Side-chain replacements in a nanobody against ribosomal protein bS16

The target is small ribosomal subunit protein bS16 from Termititenax.

Target sequence: MRYFVEVKFVSVKIKLKRTGKKHQPYYRVIAIDSRKALSSGEYLDNLGFYNPAVKPAAFQVDVEKLQKWQKNGALPSERVAKLLKKAGI

Starting nanobody, numbered sequentially and not by an antibody scheme: EVQLVESGGGLVQAGDSLRLSCTASGRTSGTDIMAWFRQAPGKEREFVSVISTILSATDYADSVRGRFSISADSAKNTVYLQMNSLKPEDTAVYYCAVLTIVGIRGDTYKLEVDHWGQGTQVTVSS

Modelled complex:
């Protein structure tokens, strides 16, 4: 018999946080509590980066960290999900 | 394969406290979410408490909220259930479990039990 339970935890998202200069976008890939604003500066973990200003665009994530967060319920934003798919992750 | 061993059960009187332990061994890479369930005679197994060590978050069944406290010692691969103000209705076999997330909606996580321990008996006399 399969057992399920629904519980209330803090929801964690994997998002892009802009950290570049004005007109020079650079992003950190972060795990963050879904209830906090990105502008708060509070996040749980840094997973990598995305630099769309270089050619080809650079995208790098720590796969071990990513897998651990996803196993624990972190969901990527739409932008991160697309980047992960393109990277074959 | 992960192995879960509970300990700390026993016979106590109403109002007493008891602390259960659950130690994970073997393949422990999947033990970030661990829970306690209990099964009283003639009843279905029911959820008691859960902890996520990655999220640093806990939850409890309403029947034990405020009386029971779950904690973890990650260095020892051990999860504890501190049971205070015990009542005869807390009498049950208590099972440790490893859980996997199978859905998320807002702050609500749907978890599925992946592995069970063998259980430890807690008996609370009046």
């Amino acid at each position: 018999m399969r057992y399920f339970v629904e519980v209330k935890f803090v929801s964690v998202k994997i998002k892009l946080k802009r950290t570049g200069k004005k007109h020079q976008p650079y992003y950190r890939v972060i795990a963050i509590d879904s209830r906090k604003a990105l502008s708060s500066g509070e996040y749980l973990d840094n997973l990598g980066f995305y630099n769309p200003a270089v050619k080809p665009a650079a995208f790098q994530v720590d796969v071990e960290k990513l897998q651990k967060w996803q196993k624990n319920g972190a969901l990527p934003s739409e932008r991160v999900a697309k980047l992960l798919k393109k990277a074959g992750i | 394969e992960v192995q879960l061993v509970e300990s700390g059960g026993g016979l106590v009187q109403a109002g007493d406290s008891l602390r259960l332990s659950c130690t994970a061994s073997g393949r422990t890479s999947g033990t970030d979410i661990m829970a306690w369930f209990r099964q009283a005679p003639g009843k279905e197994r029911e959820f008691v408490s859960v902890i996520s060590t990655i999220l640093s978050a806990t939850d409890y069944a309403d029947s034990v909220r405020g009386r029971f406290s779950i904690s973890a010692d990650s260095a020892k691969n051990t999860v504890y259930l501190q049971m205070n103000s015990l009542k005869p209705e807390d009498t049950a076999v208590y099972y440790c479990a490893v859980l996997t997330i199978v859905g998320i909606r807002g702050d609500t996580y749907k978890l599925e039990v992946d592995h069970w321990g063998q259980g430890t008996q807690v008996t609370v006399s009046s």

All structures and changes in binding described here are predictions, and none has been measured.

Trial 1 makes K110->R in CDR3 of the starting design, the first template, and the modelled interaction stays about the same. Lysine lies against the target's F4 and E6. Arginine keeps both contacts and adds a salt bridge to E6, but trading one long, positive side chain for another brings no clear benefit. The template keeps K110.

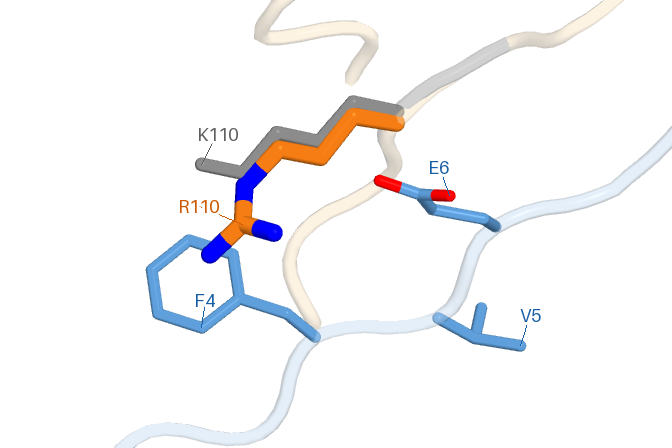
K110->R beside target F4, V5 and E6, with the old side chain in gray, the new one in orange and target residues in blue. Dashes in these pictures mark polar contacts in a single prediction; the discussion ignores those that don't recur across predictions.

Trial 2, D107->E in CDR3, leaves the predicted strength essentially unchanged. Both residues form a backbone hydrogen bond with target F9. The longer glutamate also touches target V10 and pairs with target R35, gains that may be offset by the cost of ordering a more flexible side chain. D107 stays.

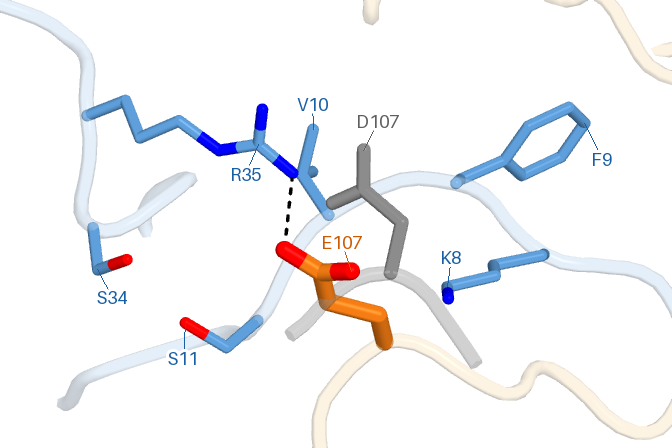
D107->E with target residues including F9, V10 and R35.

In trial 3, S52->F in CDR2 weakens the modelled interaction. Serine sits against the ring of target F9. The phenylalanine variant cannot be placed reliably on the target, so there are no new contacts to read. Two aromatic rings can stack well, but this spot probably lacks room for a second one. The replacement is dropped.

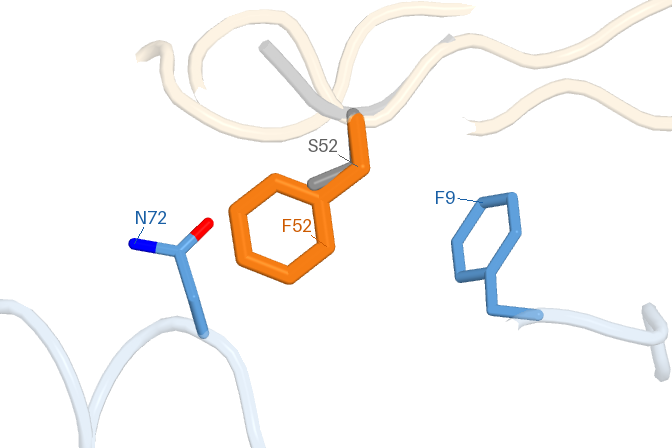
S52->F laid onto the template's pose, near target F9 and N72.

Trial 4 tries T108->S in CDR3, with no appreciable effect on the modelled interaction. Threonine rests against target E6, whereas serine, a methyl group smaller, only grazes target E6 and V7. Nearby, binder L111 gains contact with target F9. The methyl group appears to matter little, and the template remains as it is.

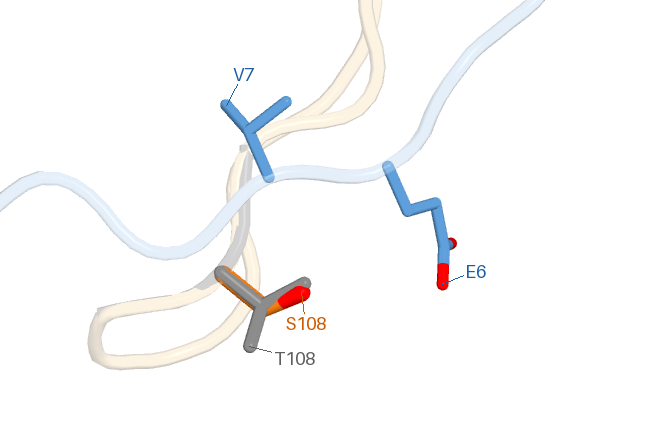
T108->S near target E6 and V7, with the old binder laid onto the new pose.

With A57->L in CDR2, trial 5 gives a weaker modelled interaction. Alanine touches target F9, and the leucine variant yields no dependable structure of the complex. A larger hydrophobic group might seem a good partner for that ring, but leucine may be too bulky for the space. It is not carried forward.

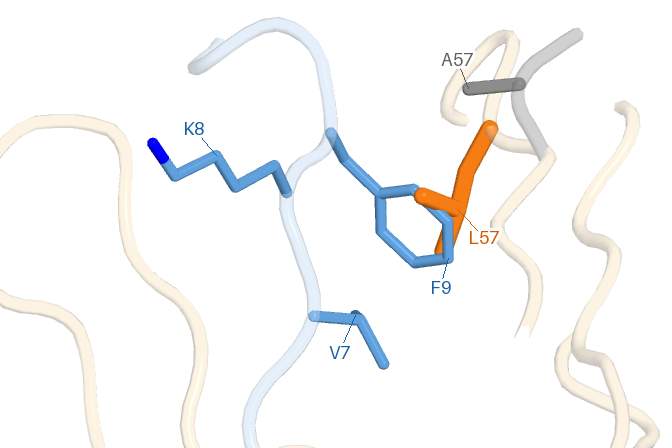
A57->L laid onto the template's pose, near target V7, K8 and F9.

Trial 6 combines G30->D + A57->S, and the modelled interaction gets stronger. In CDR1, glycine has no lasting contact, while aspartate forms a salt bridge with K71 on a target helix. In CDR2, serine keeps alanine's contact with target F9 and adds a hydrogen bond to the backbone of target V10, supplying a polar group with little extra bulk. Elsewhere, binder D32 gains a salt bridge to target K68, and binder I33 and L55 meet target F9 and V10, respectively. Either replacement could account for the gain, and both enter the template.

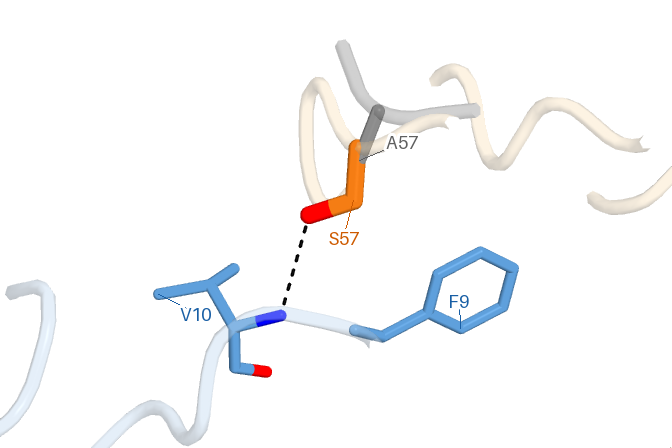
A57->S with target F9 and V10.

Trial 7 introduces S56->R in CDR2 and strengthens the modelled interaction. Serine makes no steady contact. Arginine reaches L44 on a target strand, lying against it and hydrogen bonding to its backbone. Its length and donor groups plausibly let it use a surface that serine cannot reach. Although binder D32 loses a hydrogen bond to target N72, this design becomes the template.

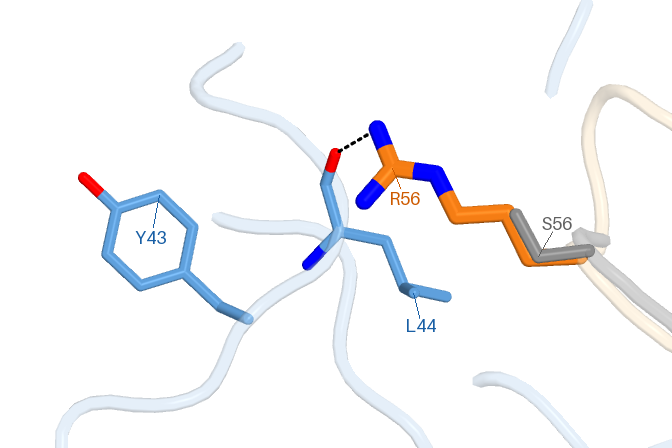
S56->R with target Y43 and L44.

Trial 8 repeats K110->R on the updated template, and the modelled interaction holds level. Both side chains lie against target F4 and E6, and this time arginine forms no salt bridge. Lysine and arginine thus look interchangeable in two backgrounds. K110 is retained.

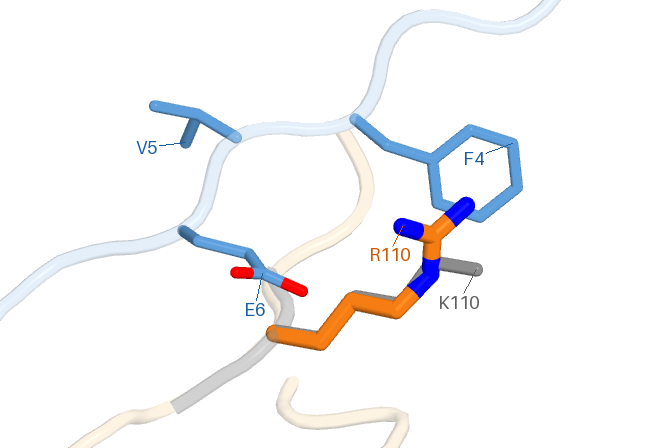
K110->R with target F4, V5 and E6.

The modelled interaction gets weaker in trial 9, which makes D32->T + D59->S. In CDR1, position 32 trades its salt bridge with target K68 for a hydrogen bond to target N72. In CDR2, position 59 still touches target V7 but no longer bonds to the backbone of target K8. Hydrogen bonds from binder R56 to target L44 and from binder T108 to target K8 also disappear, while binder I104 and D107 gain contact with target G73 and K8, respectively. Removing two carboxylates near target lysines is a likely cause, though their shares cannot be separated. Both aspartates stay.

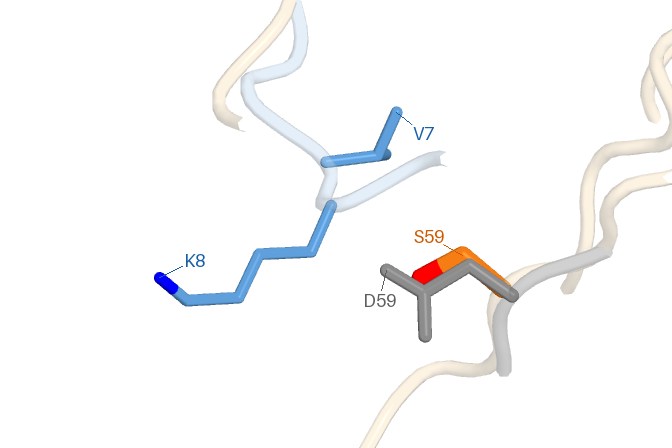
D59->S with target V7 and K8.

Trial 10, V102->L in CDR3, makes little difference to predicted binding. Valine and leucine both rest on target F4, and the variant also shows a salt bridge between binder D107 and target R35. Either aliphatic side chain seems to cover the ring adequately, and the template keeps valine.

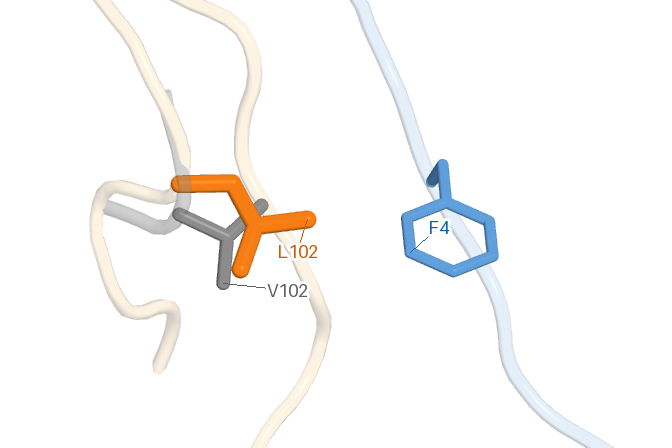
V102->L with target F4.

In trial 11, L55->V in CDR2 leaves the modelled interaction about as strong as before. Leucine touches target F9, V10, V12 and N72, and the shorter valine keeps only V10 and V12. Meanwhile binder D32 settles against target K68 and N72 and hydrogen bonds to the latter, which may make up the difference. L55 remains.

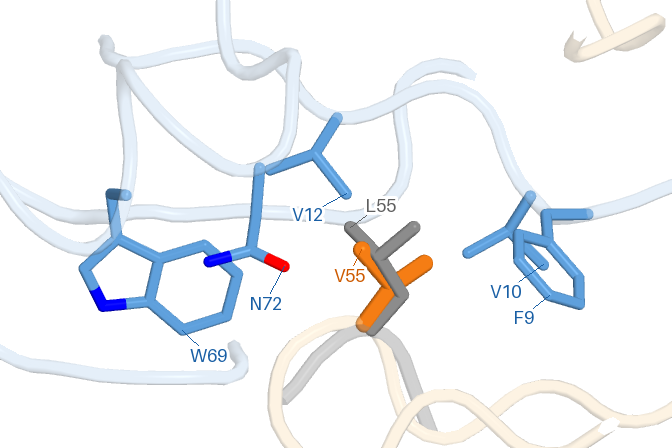
L55->V among target F9, V10, V12, W69 and N72.

Trial 12 pairs Y109->L + K110->R in CDR3, and the modelled interaction weakens. Leucine preserves the backbone pairing with target V7 and the contact with target F9, but loses tyrosine's hydrogen bond to the backbone of target V10. Arginine adds a salt bridge to target E6. Binder F47 and V50 come away from target V7, and binder R56 loses its bond to target L44, while binder D32 gains contact with target N72 and binder F37 with target V5. Since K110->R alone is neutral on this template, losing the tyrosine is the likelier cause. Neither replacement is kept.

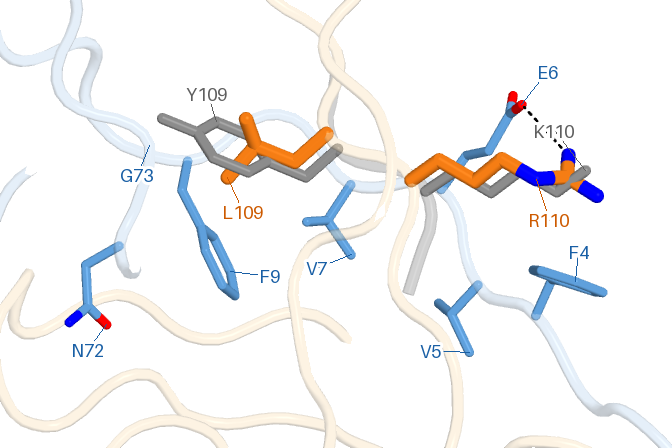
Y109->L + K110->R with target residues including F4, E6, V7 and F9.

Trial 13 makes D32->E in CDR1, and the predicted strength barely moves. Glutamate keeps the salt bridge with target K68 and also lies against that residue. The charge pair apparently forms with either length of side chain. The template keeps D32.

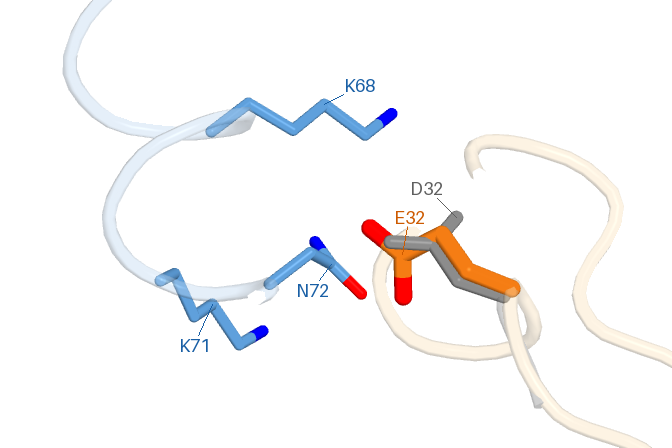
D32->E with target K68, K71 and N72.

In trial 14, S52->A + S57->I in CDR2 makes the modelled interaction far weaker. Both positions still touch target F9, but isoleucine rests against target V10 in place of serine's hydrogen bond to that backbone. Binder F47 and V50 lose target V7, and binder R56 no longer lies against target L44. New contacts from binder S29 and D32 to the target helix do not compensate. Together with trial 5, this suggests that bulk at position 57 disturbs the fit, although the alanine may contribute too. The pair is discarded.

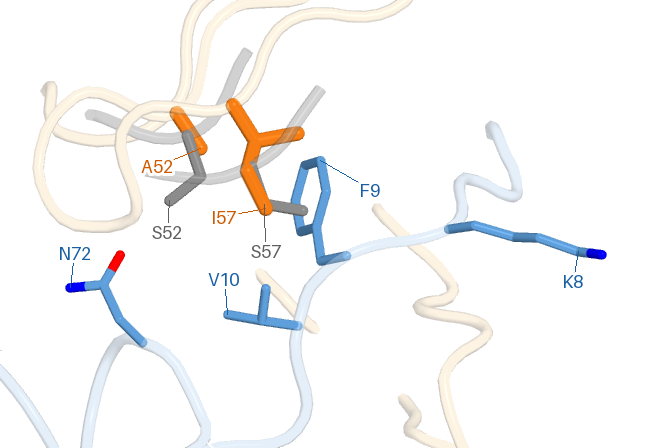
S52->A + S57->I with target K8, F9, V10 and N72.

Trial 15 tries V50->F in CDR2, and the modelled interaction weakens sharply. Valine fits against target V7 and F9, whereas no trustworthy arrangement emerges for the variant. Both side chains are hydrophobic, so size or shape is the probable problem, with the rigid ring crowding an already filled space. V50 stays.

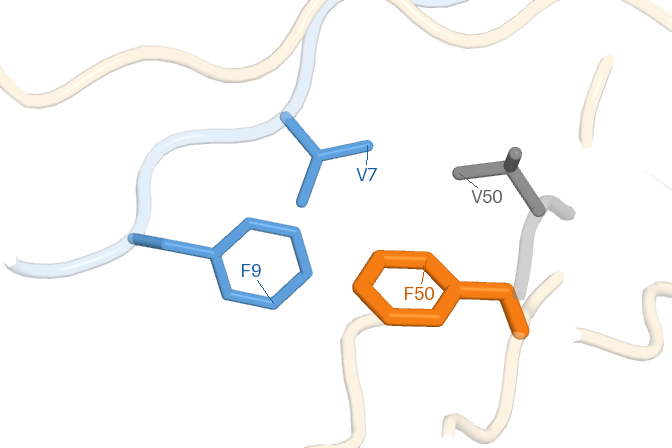
V50->F with target V7 and F9.

Trial 16, S52->N in CDR2, yields a stronger modelled interaction. Asparagine keeps serine's contact with target F9 and adds a hydrogen bond to target N72. Its amide seems long enough to reach the helix without the bulk of the phenylalanine in trial 3. Binder S29 gains a backbone hydrogen bond with target K68, and binder L55 meets target W69. In exchange, binder R56 stops lying against target L44, and binder Y109 loses its bond to target V10. N52 joins the template.

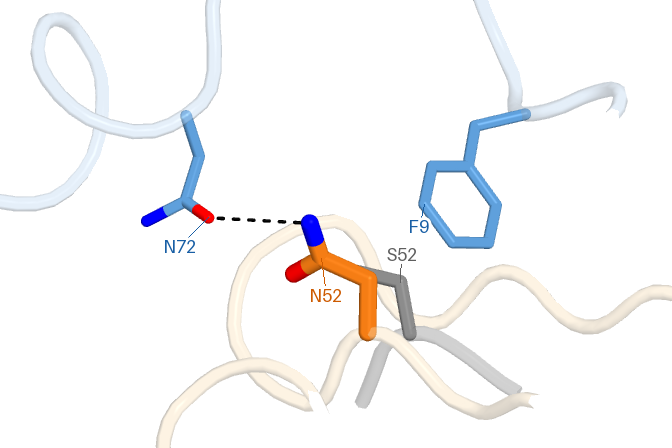
S52->N with target F9 and N72.

With Y109->W in CDR3, trial 17 weakens the modelled interaction. Tryptophan keeps the backbone pairing with target V7 and the contact with target F9. However, tyrosine in this template hydrogen bonds to the backbone of target N72, which tryptophan merely touches. Binder S29 also loses its bond to target K68, and binder I101 its contact with target N72. As in trial 12, a ring tipped with a hydroxyl appears to suit the site best, and Y109 is retained.

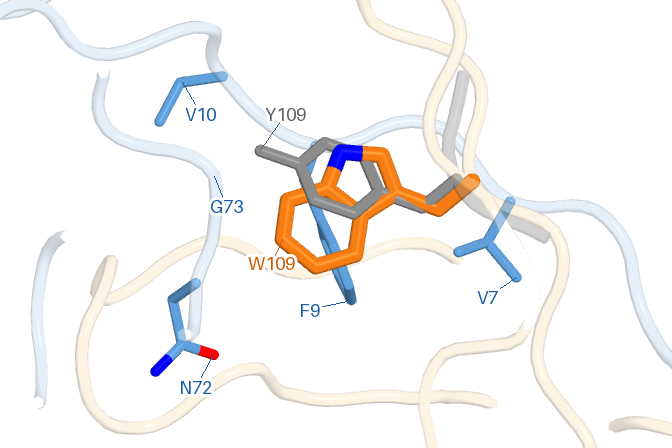
Y109->W with target V7, F9, V10, N72 and G73.

Trial 18 makes R56->N + I101->S, and the modelled interaction becomes much weaker. In CDR2, arginine's hydrogen bond to the backbone of target L44 is lost, as is isoleucine's contact with target N72 in CDR3. Neither new residue holds a steady contact, probably because both are too short. The loss cannot be assigned to one alone, and neither is adopted.

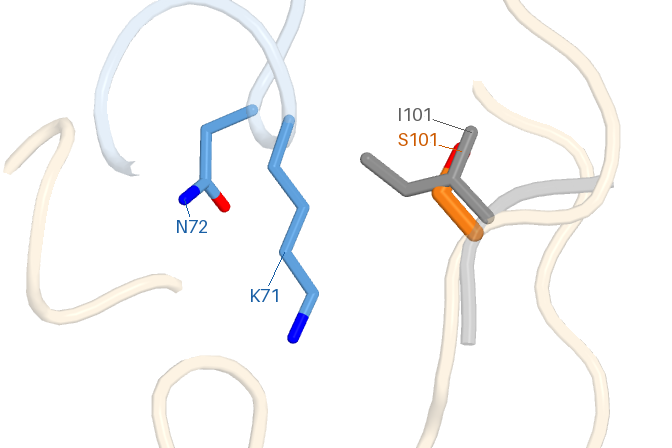
I101->S with target K71 and N72.

The best design overall is the template from trial 16, which carries G30->D + S52->N + S56->R + A57->S. Its modelled interaction is far stronger than that of the starting design, and its interface is predicted with confidence.

Final sequence: EVQLVESGGGLVQAGDSLRLSCTASGRTSDTDIMAWFRQAPGKEREFVSVINTILRSTDYADSVRGRFSISADSAKNTVYLQMNSLKPEDTAVYYCAVLTIVGIRGDTYKLEVDHWGQGTQVTVSS

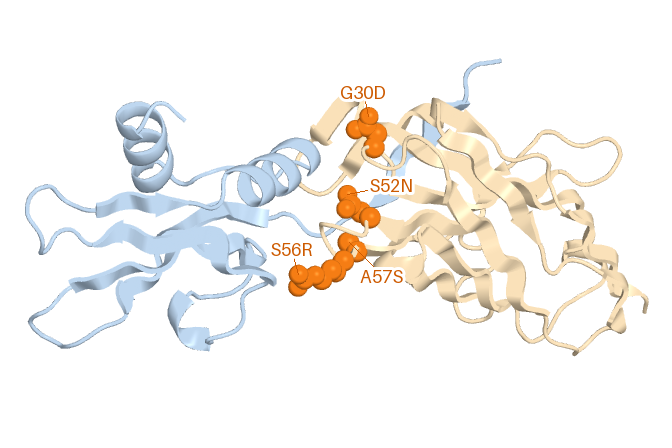
The whole final complex, with the target in pale blue, the binder in pale orange and side chains that differ from the start as orange spheres.

The predictions favor a binder that pairs its CDR3 backbone with the target's N-terminal strand and the adjoining loop. Binder V113, L111, Y109 and D107 bond to target Y3, V5, V7 and F9, respectively. Around this pairing, binder F47, V50 and L111 cover the hydrophobic patch of target V5, V7 and F9. Binder R45 and W116 lie against target Y3, and binder E112 pairs with target R2, though no trial tests those three positions.

Near target F9, the favored side chains are compact: valine at binder position 50, asparagine at 52 to reach target N72, and serine at 57 to bond to the loop backbone. Tyrosine is preferred at binder position 109. Toward the edges, the predictions favor acidic residues at binder positions 30 and 32 facing target K71 and K68, and arginine at 56 reaching target L44. Binder D59 and I101 also look worth keeping, although each is replaced only as part of a pair.

The predictions disfavor phenylalanine at binder positions 50 and 52, bulky aliphatic residues at 57, leucine or tryptophan at 109, and combined replacements that strip the acids from 32 and 59 or shorten 56 and 101. The conservative replacements tried at 32, 55, 102, 107, 108 and 110 leave predicted binding about level, even when they add a contact.